# Side chains at the edge of an acetyltransferase

The target is an acetyltransferase (GNAT) domain-containing protein from Enterovibrio norvegicus. Its site consists of an N-terminal strand and the helices and loops around it.

Target sequence: MTISVLTTRQLDQYLDDVSALHKLVFPDASIDISPNNELLTYGLVLDGSAAQKATNKVVGFGAVYTRKMQQGTRTFNAGIVGGIAIHPDYREKGFCSHLMAQLEFAQIQANVEHSFLFAYEPRVYHAVGYQMLHAPIHFFDTPSNQWASFVYRGGMVKSFGKENGLPIEPHTLIEFNGQVY

Starting minibinder, 93 residues: MKFKLRRLPSDDPNTARVSLVDDDGVEFVMDIFYDPDSGEWIVLLKNLTEARPQSVVIADSREEALRSSLRHLSRFQDFDVDELFDELMALIN

Predicted structure:
């Protein structure tokens, strides 16, 4: 079995397979993976053992977007991890951890200070060092075309920094300055 | 396109490290190693110009891990995969 984790800014030849993976994992959701100006990278997990295909099977996906955010008077570089999906038959094999490691490396190289995600299963992301987020969030709600408070249950944050980058304050409003992804 | 290859020093005797420099001067570093805990071969390819990994390949054999890594790279660089594979194998053997 050959498993690859790739990072790329272009999905062109993987787009159909990624869409199929998202439909499988999130059948009732529309996942925004647009290659807009905030896109840092996509991450792909590929199974190369499928002898019946000319291309590798996409069994995992994630995306990272970056922007500036604010909390109180503090502005910081933020990462937003979204669209994380692992094919059900490939779960609990460490592939999510490999994917997250590559996405983290990209964020550190882009000087991201705080990385945010919204988990269906927080335990998965605790294993890679994310912790529960409790701060209120102000964001742009694309469906309603307005700024709003984001109601969430599985918000998580991981902070990067050499030593003592200022932590996220637990109860102070975070201005996301855009959509959540 | 052709790569200039050079084997780099490695402190781990189970890891082969290779510098690959393309015609434009873009340098990649490839680490090729066996993980005895998982029983798998790992090829890490890092683009030093961007200072980030391009790919990580995990396979049951060194040859398969190398070929898969080179196929992924060939999507962004124009080169003969079989030719570069033969050059890499000659360098690390």
């Amino acid at each position: 079995m050959t498993i690859s984790v790739l990072t790329t800014r272009q999905l062109d030849q993987y787009l159909d397979d990624v869409s199929a993976l998202h439909k499988l994992v999130f059948p009732d959701a529309s996942i925004d993976i647009s290659p807009n100006n905030e896109l840092l990278t996509y991450g792909l997990v590929l199974d190369g053992s499928a002898a019946q295909k000319a291309t590798n099977k996409v069994v995992g996906f994630g995306a990272v977007y970056t922007r500036k955010m604010q909390q109180g008077t503090r502005t910081f570089n933020a990462g937003i991890v979204g669209g994380i999906a692992i094919h059900p038959d490939y779960r609990e094999k460490g592939f999510c951890s490999h994917l997250m490691a590559q996405l983290e490396f990209a964020q550190i190289q882009a000087n991201v200070e705080h990385s945010f995600l919204f988990a269906y299963e927080p335990r998965v992301y605790h294993a890679v060092g994310y912790q529960m987020l409790h701060a209120p969030i102000h964001f742009f709600d694309t469906p309603s075309n307005q700024w709003a408070s984001f109601v969430y249950r599985g918000g998580m944050v991981k902070s990067f920094g050499k030593e003592n980058g200022l932590p996220i304050e637990p109860h102070t409003l975070i201005e996301f300055n855009g959509q959540v992804y | 396109m052709k790569f200039k290859l050079r084997r780099l020093p490695s402190d781990d005797p189970n890891t082969a490290r290779v510098s690959l420099v393309d015609d434009d001067g873009v340098e990649f570093v490839m680490d090729i190693f066996y993980d005895p805990d998982s029983g798998e071969w790992i090829v890490l390819l890092k683009n030093l110009t961007e200072a980030r990994p391009q790919s990580v390949v995990i396979a049951d054999s060194r040859e398969e891990a190398l070929r898969s890594s080179l196929r992924h790279l060939s999507r962004f660089q124009d080169f003969d995969v079989d030719e570069l594979f033969d050059e890499l194998m000659a360098l690390i053997n």

The binder's fifth strand pairs with that target strand through backbone hydrogen bonds, while the binder's helix lies alongside. All structures and binding changes here come from computer prediction, with nothing measured at the bench. Each candidate is built on, and compared with, the best design so far, called the baseline.

## The helix and its neighboring strand

What does H72M do in the binder's helix? It makes a poorer predicted binder. His72 hydrogen-bonds to target Ser4 and rests against Leu6, whereas the methionine candidate cannot be placed reliably. Histidine's compact, polar ring may suit this spot.

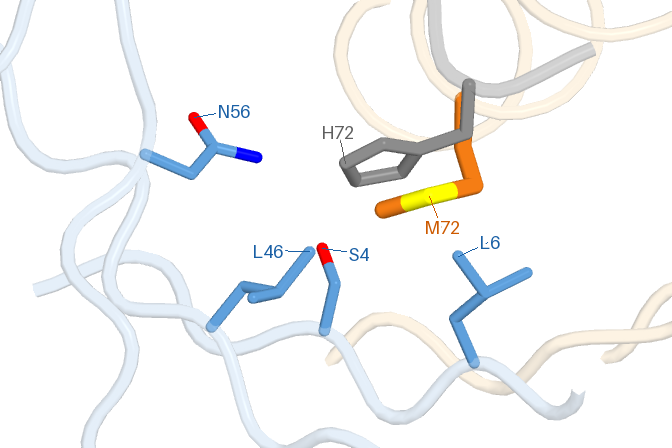
H72M is shown with the old side chain gray, the new one orange, and target Ser4, Leu6, Leu46 and Asn56 blue. Each close-up shows one of several predicted models, with close polar atoms joined by dashes; the description keeps to bonds found in a majority of the models.

How about E64T, earlier in the helix? Predicted binding is about the same. Threonine still touches target Thr2 but loses glutamate's hydrogen bond to it, suggesting that bond is dispensable. The baseline keeps Glu64.

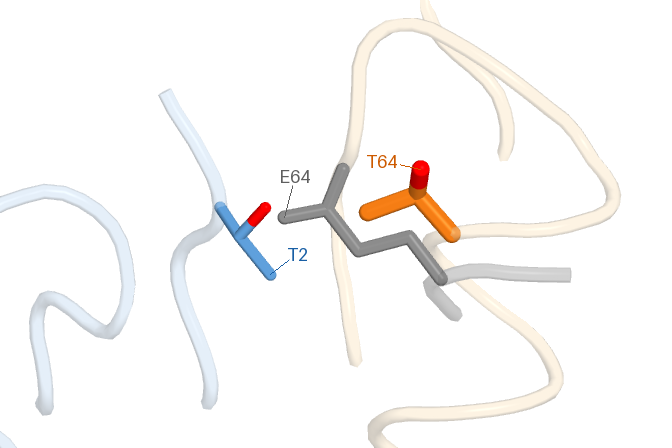
E64T is shown beside target Thr2.

What happens with A51N/S68E? This candidate is a better predicted binder and becomes the baseline. On the fifth strand, Asn51 hydrogen-bonds to target Gln109, which alanine only grazed. Helix position 68 trades a hydrogen bond to target Ser4 for contact with Thr2, and binder Pro53 loses its backbone bond to target Thr7. Either substitution could supply the gain.

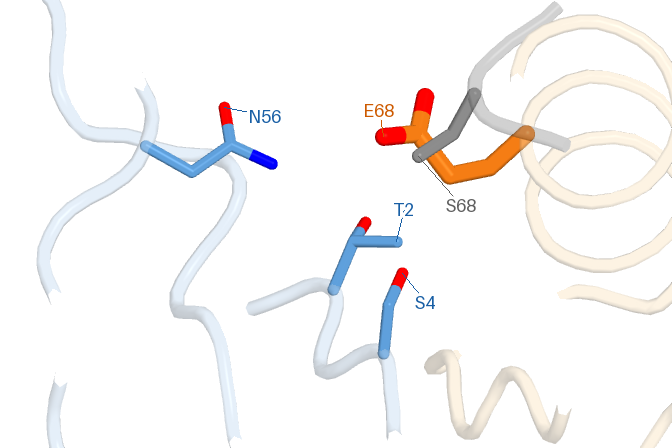
S68E is shown with target Thr2, Ser4 and Asn56.

## Along the paired strands

Where does K46E/V56Y lead? To a far poorer predicted binder. Tyr56 keeps the backbone pairing with target Val5 and adds a hydrogen bond to His98, while Glu46, on the fourth strand, loses lysine's faint contact with target Phe105. The contacts do not explain so large a drop; tyrosine's bulk or the charge reversal might.

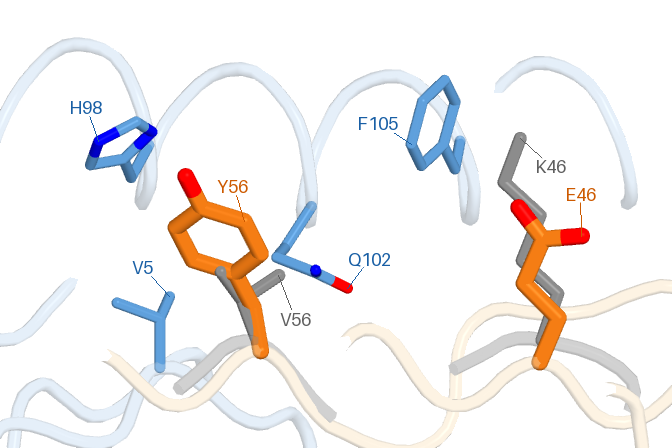
K46E/V56Y is shown with target Val5, His98, Gln102 and Phe105.

And V56M/L66I? The result is a better predicted binder, and both substitutions carry forward. Met56 lies against target Val5 and His98, where valine met Gln102. Binder Pro53 regains its bond to target Thr7 and settles against Thr7 and Ala106. Helix residue Ile66 makes no lasting target contact, so flexible methionine is the likelier contributor, though it is not tested alone.

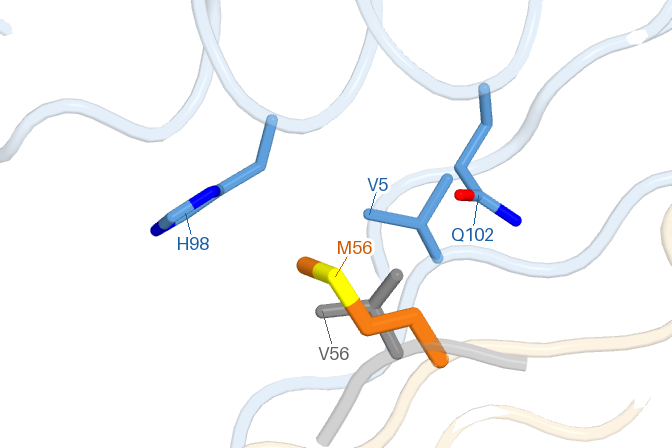
V56M is shown among target Val5, His98 and Gln102.

What follows from Q54F alone? It gives a better predicted binder, the new baseline. Phe54 preserves the backbone bonding to target Thr7 and adds contact with Leu6, plausibly sheltering that nonpolar side chain from water. Binder Met56 also reaches target Gln102, and binder Phe76 meets target Thr8 and Gln10.

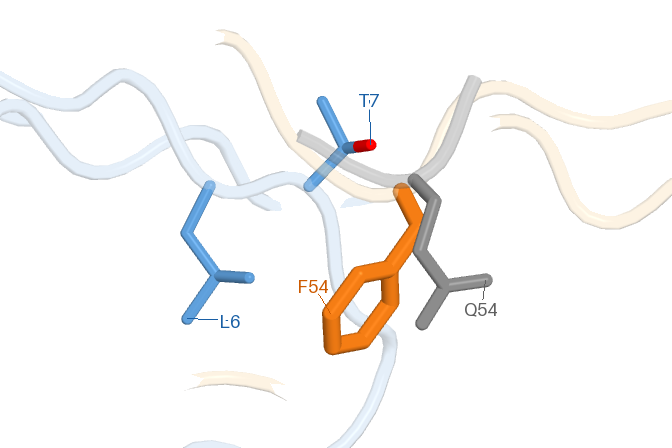
Q54F is shown beside target Leu6 and Thr7.

How does R52L/P53S fare next door? It is a far poorer predicted binder. Leu52 merely brushes the target, where arginine had no stable contact. Ser53 hydrogen-bonds to target Gln102 but gives up proline's packing against Thr7 and Ala106, and binder Met56 loses Gln102. Proline's rigid, nonpolar ring may be worth more than the added bond.

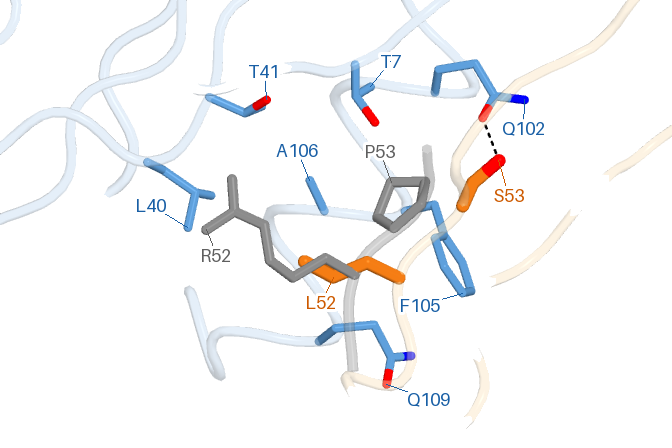
R52L/P53S is shown with target residues including Thr7, Gln102, Phe105, Ala106 and Gln109.

What if F54R/H72E puts charges on both strand and helix? The candidate is a far poorer predicted binder, with no dependable placement on the target. In the baseline, Phe54 covers target Leu6 and His72 bonds to target Ser4. Burying charge there could be costly, but the two effects cannot be separated.

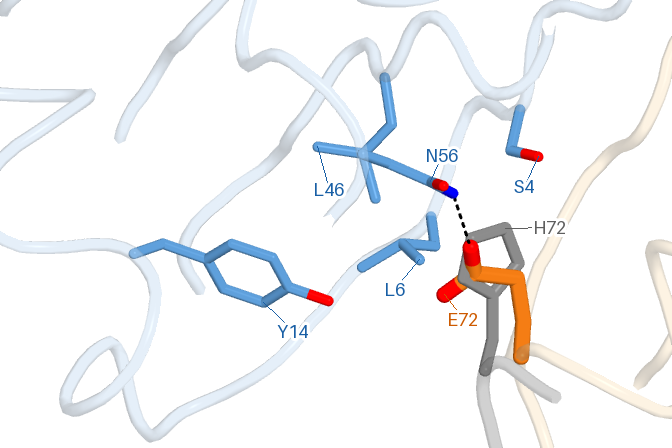
H72E is shown with target Ser4, Leu6, Tyr14, Leu46 and Asn56.

What comes of N51H/R52T? It is a comparable predicted binder, so the baseline stands. His51 only skims target Gln109, without asparagine's hydrogen bond, and position 52 still has no consistent partner. The Gln109 bond therefore seems optional.

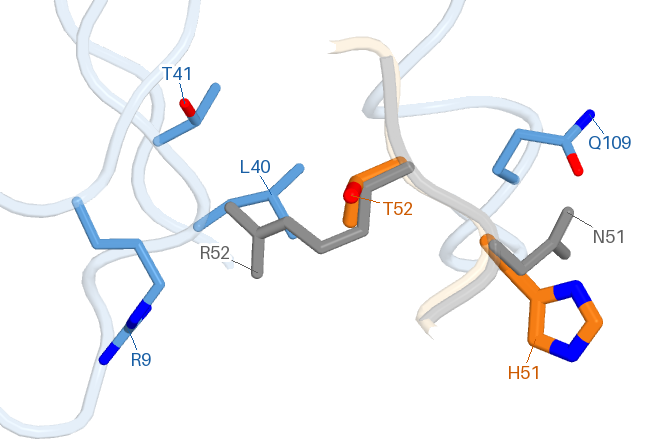
N51H/R52T is shown with target Arg9, Leu40, Thr41 and Gln109.

## Where strand and helix share the site

How does P53D/F76L compare? It is a poorer predicted binder. Asp53 loses proline's contacts with target Phe105 and Ala106 and scarcely reaches Thr7. In the helix, Leu76 lacks phenylalanine's hold on target Leu6, Thr8 and Gln10. Binder Phe54 also leaves Leu6, so reduced packing on either side could be responsible.

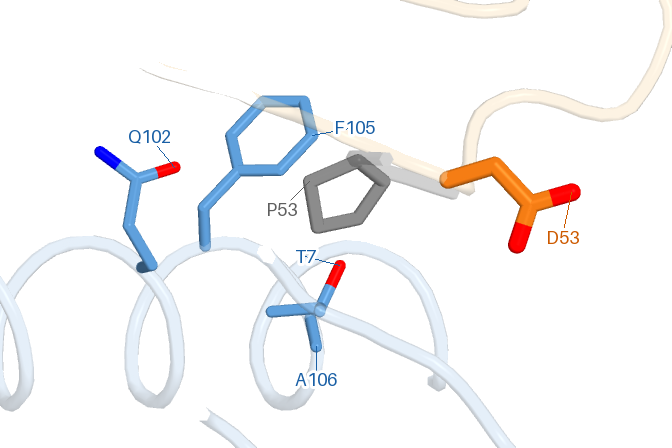
P53D is shown with target Thr7, Gln102, Phe105 and Ala106.

What about V57L/F76Y? This pair makes a far poorer predicted binder, whose position on the target is uncertain. Baseline Val57 only grazes the target strand, while Phe76 sits against target Leu6, Thr8 and Gln10. Both replacements are larger and might crowd the fit, but there are no reliable new contacts to check.

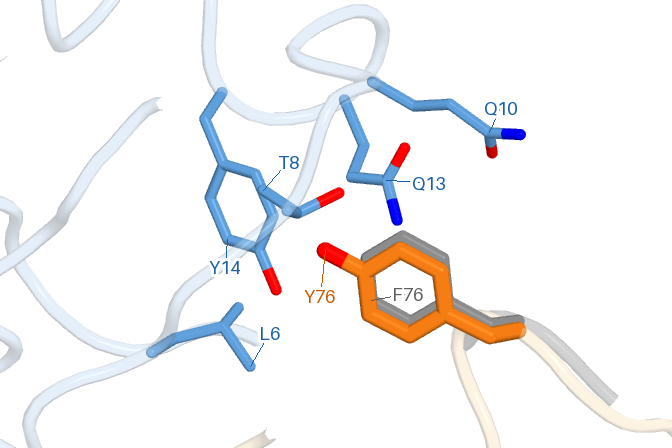
F76Y is laid onto the baseline's pose beside target Leu6, Thr8, Gln10, Gln13 and Tyr14.

What does E64Q/F76H bring? A far poorer predicted binder results. Gln64 drops the hydrogen bond to target Thr2, His76 keeps none of phenylalanine's steady contacts, and binder Phe54 loses target Leu6. Since E64T was tolerated, suspicion falls on the smaller, more polar ring at 76.

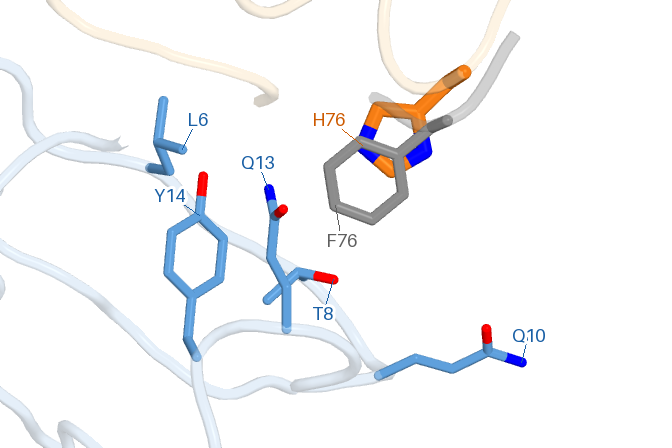
F76H is shown with target Leu6, Thr8, Gln10, Gln13 and Tyr14.

And M56Q/H72D? It too is a far poorer predicted binder. The backbone pairing at 56 survives, and Asp72 still bonds to target Ser4. Yet Gln56 no longer nestles against target Val5 and His98, nor Asp72 against Ser4. Hydrogen bonds alone appear insufficient here.

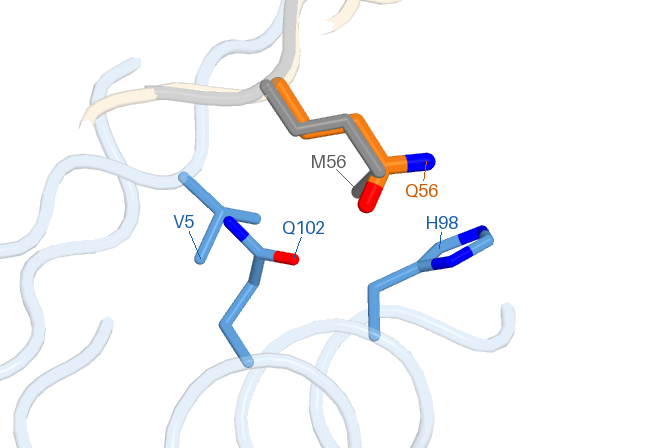
M56Q is shown among target Val5, His98 and Gln102.

## At the target's N-terminus

What is the effect of A59I, at the end of the binder's fifth strand? The candidate is a far poorer predicted binder. Either residue touches target Thr2, but binder Glu64 loses its bond to that threonine. That loss was harmless in E64T, so the contacts leave the drop unexplained; branched isoleucine may simply need too much room.

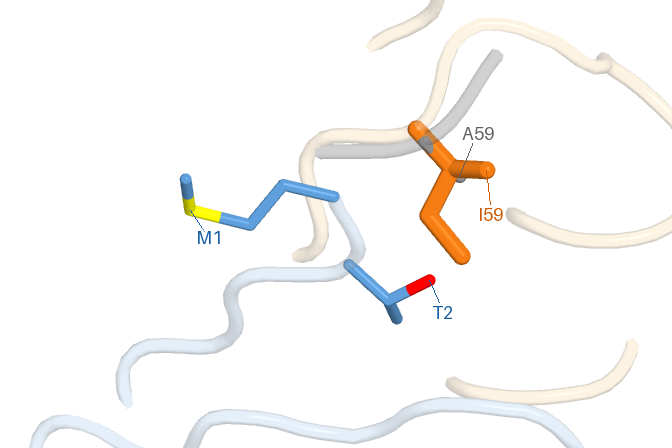
A59I is shown beside target Met1 and Thr2.

How does E64D turn out? It is about as good a predicted binder, and the baseline is unchanged. The shorter aspartate loses the bond to target Thr2 and has no persistent contact, again suggesting that position 64 contributes little.

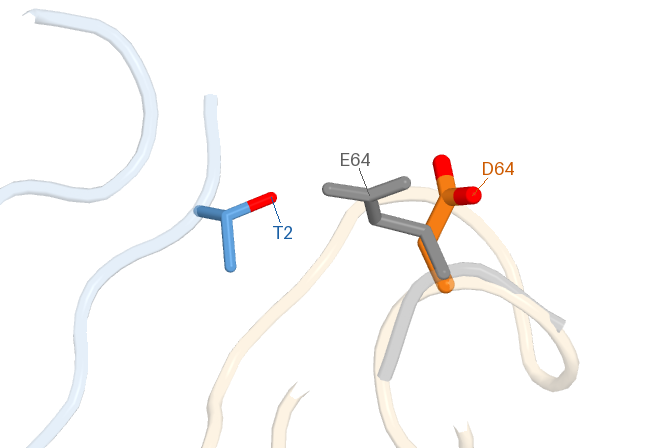
E64D is shown beside target Thr2.

## Around the helix's C-terminal turns

What happens under H72F/F76L? We get a poorer predicted binder. Phe72 touches target Ser4, Leu6 and Leu46 but cannot form histidine's hydrogen bond, while Leu76 again loses target Leu6, Thr8 and Gln10. Broader packing at 72 apparently does not offset these losses.

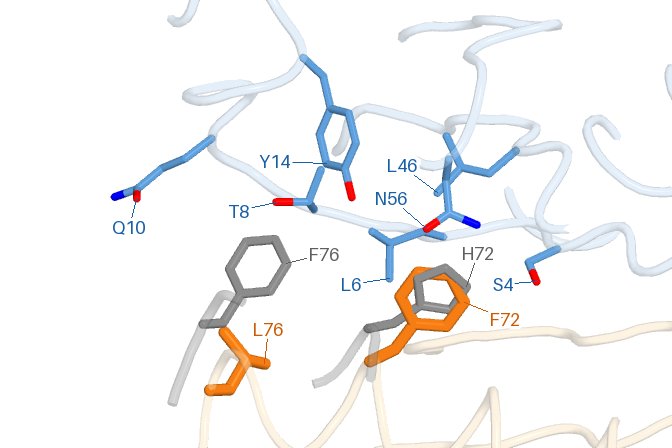
H72F/F76L is shown with target residues including Ser4, Leu6, Thr8, Gln10 and Leu46.

Where does S55D/H72Q land? It is a far poorer predicted binder. Strand residue Asp55 presses on nonpolar target Leu6, which serine hardly touched, and Gln72 loses the bond to target Ser4. Binder Lys46, Asn51 and Pro53 each shed packing too. An awkwardly placed charge, the missing histidine, or both may unsettle the interface.

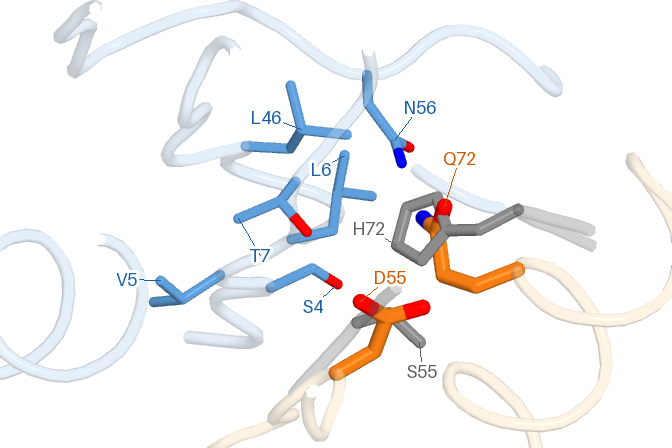
S55D/H72Q is shown with target Ser4, Val5, Leu6, Thr7, Leu46 and Asn56.

What of E50L/R75A? This candidate is a poorer predicted binder. Loop position 50 has no steady target partner either way. Arg75 hydrogen-bonds with target Gln13, Asn56 and the backbone of Ala54, and leans on Thr55, whereas Ala75 just grazes Gln13. Losing arginine's long, polar reach is the likelier cause.

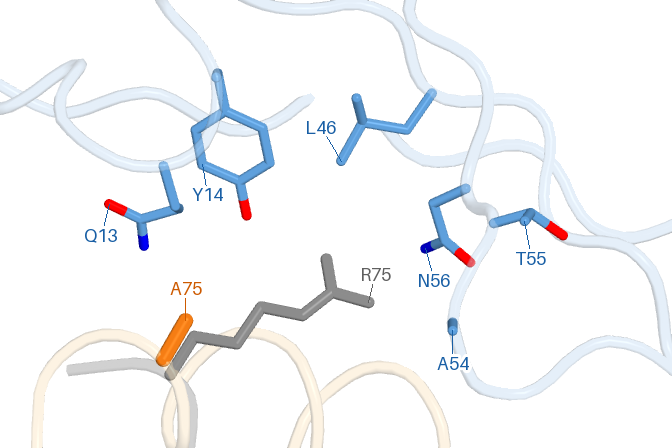
R75A is shown with target Gln13, Tyr14, Leu46, Ala54, Thr55 and Asn56.

## The whole interface

The best design is the Q54F candidate, carrying A51N/Q54F/V56M/L66I/S68E. It is a far better predicted binder than the start, with a confidently modelled interface.

Final sequence: MKFKLRRLPSDDPNTARVSLVDDDGVEFVMDIFYDPDSGEWIVLLKNLTENRPFSMVIADSREEAIRESLRHLSRFQDFDVDELFDELMALIN

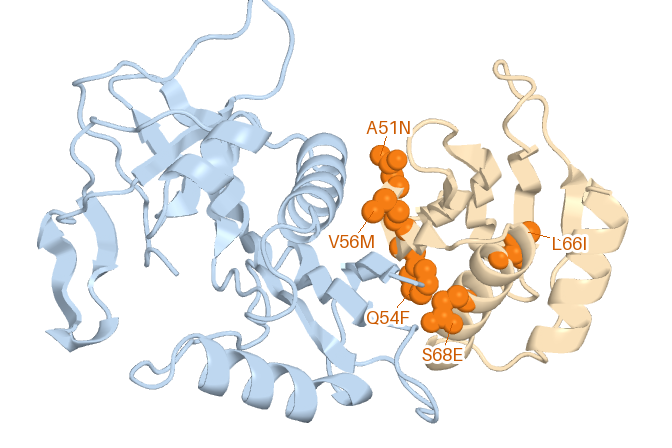
The final complex shows the target in pale blue and the binder in pale orange, with side chains that differ from the start as orange spheres.

So what does this target want? The predictions favor a binder strand whose positions 54, 56 and 58 pair with the backbone of target Thr7, Val5 and Ile3. They favor nonpolar side chains along it: Pro53 against target Phe105 and Ala106, aromatic Phe54 over target Leu6, flexible Met56 against target Val5 and His98, and small Ala59 by target Thr2.

On the helix, they favor His72 bonding to target Ser4, Arg75 reaching the target's Ala54–Asn56 loop, and Phe76 against target Leu6, Thr8 and Gln10. Binder positions 51 and 64 look more forgiving. The predictions argue against extra bulk at 59 and replacing His72 and, less certainly because the substitutions came in pairs, against polar replacements at 53, 56 or 76 and charges beside target Leu6.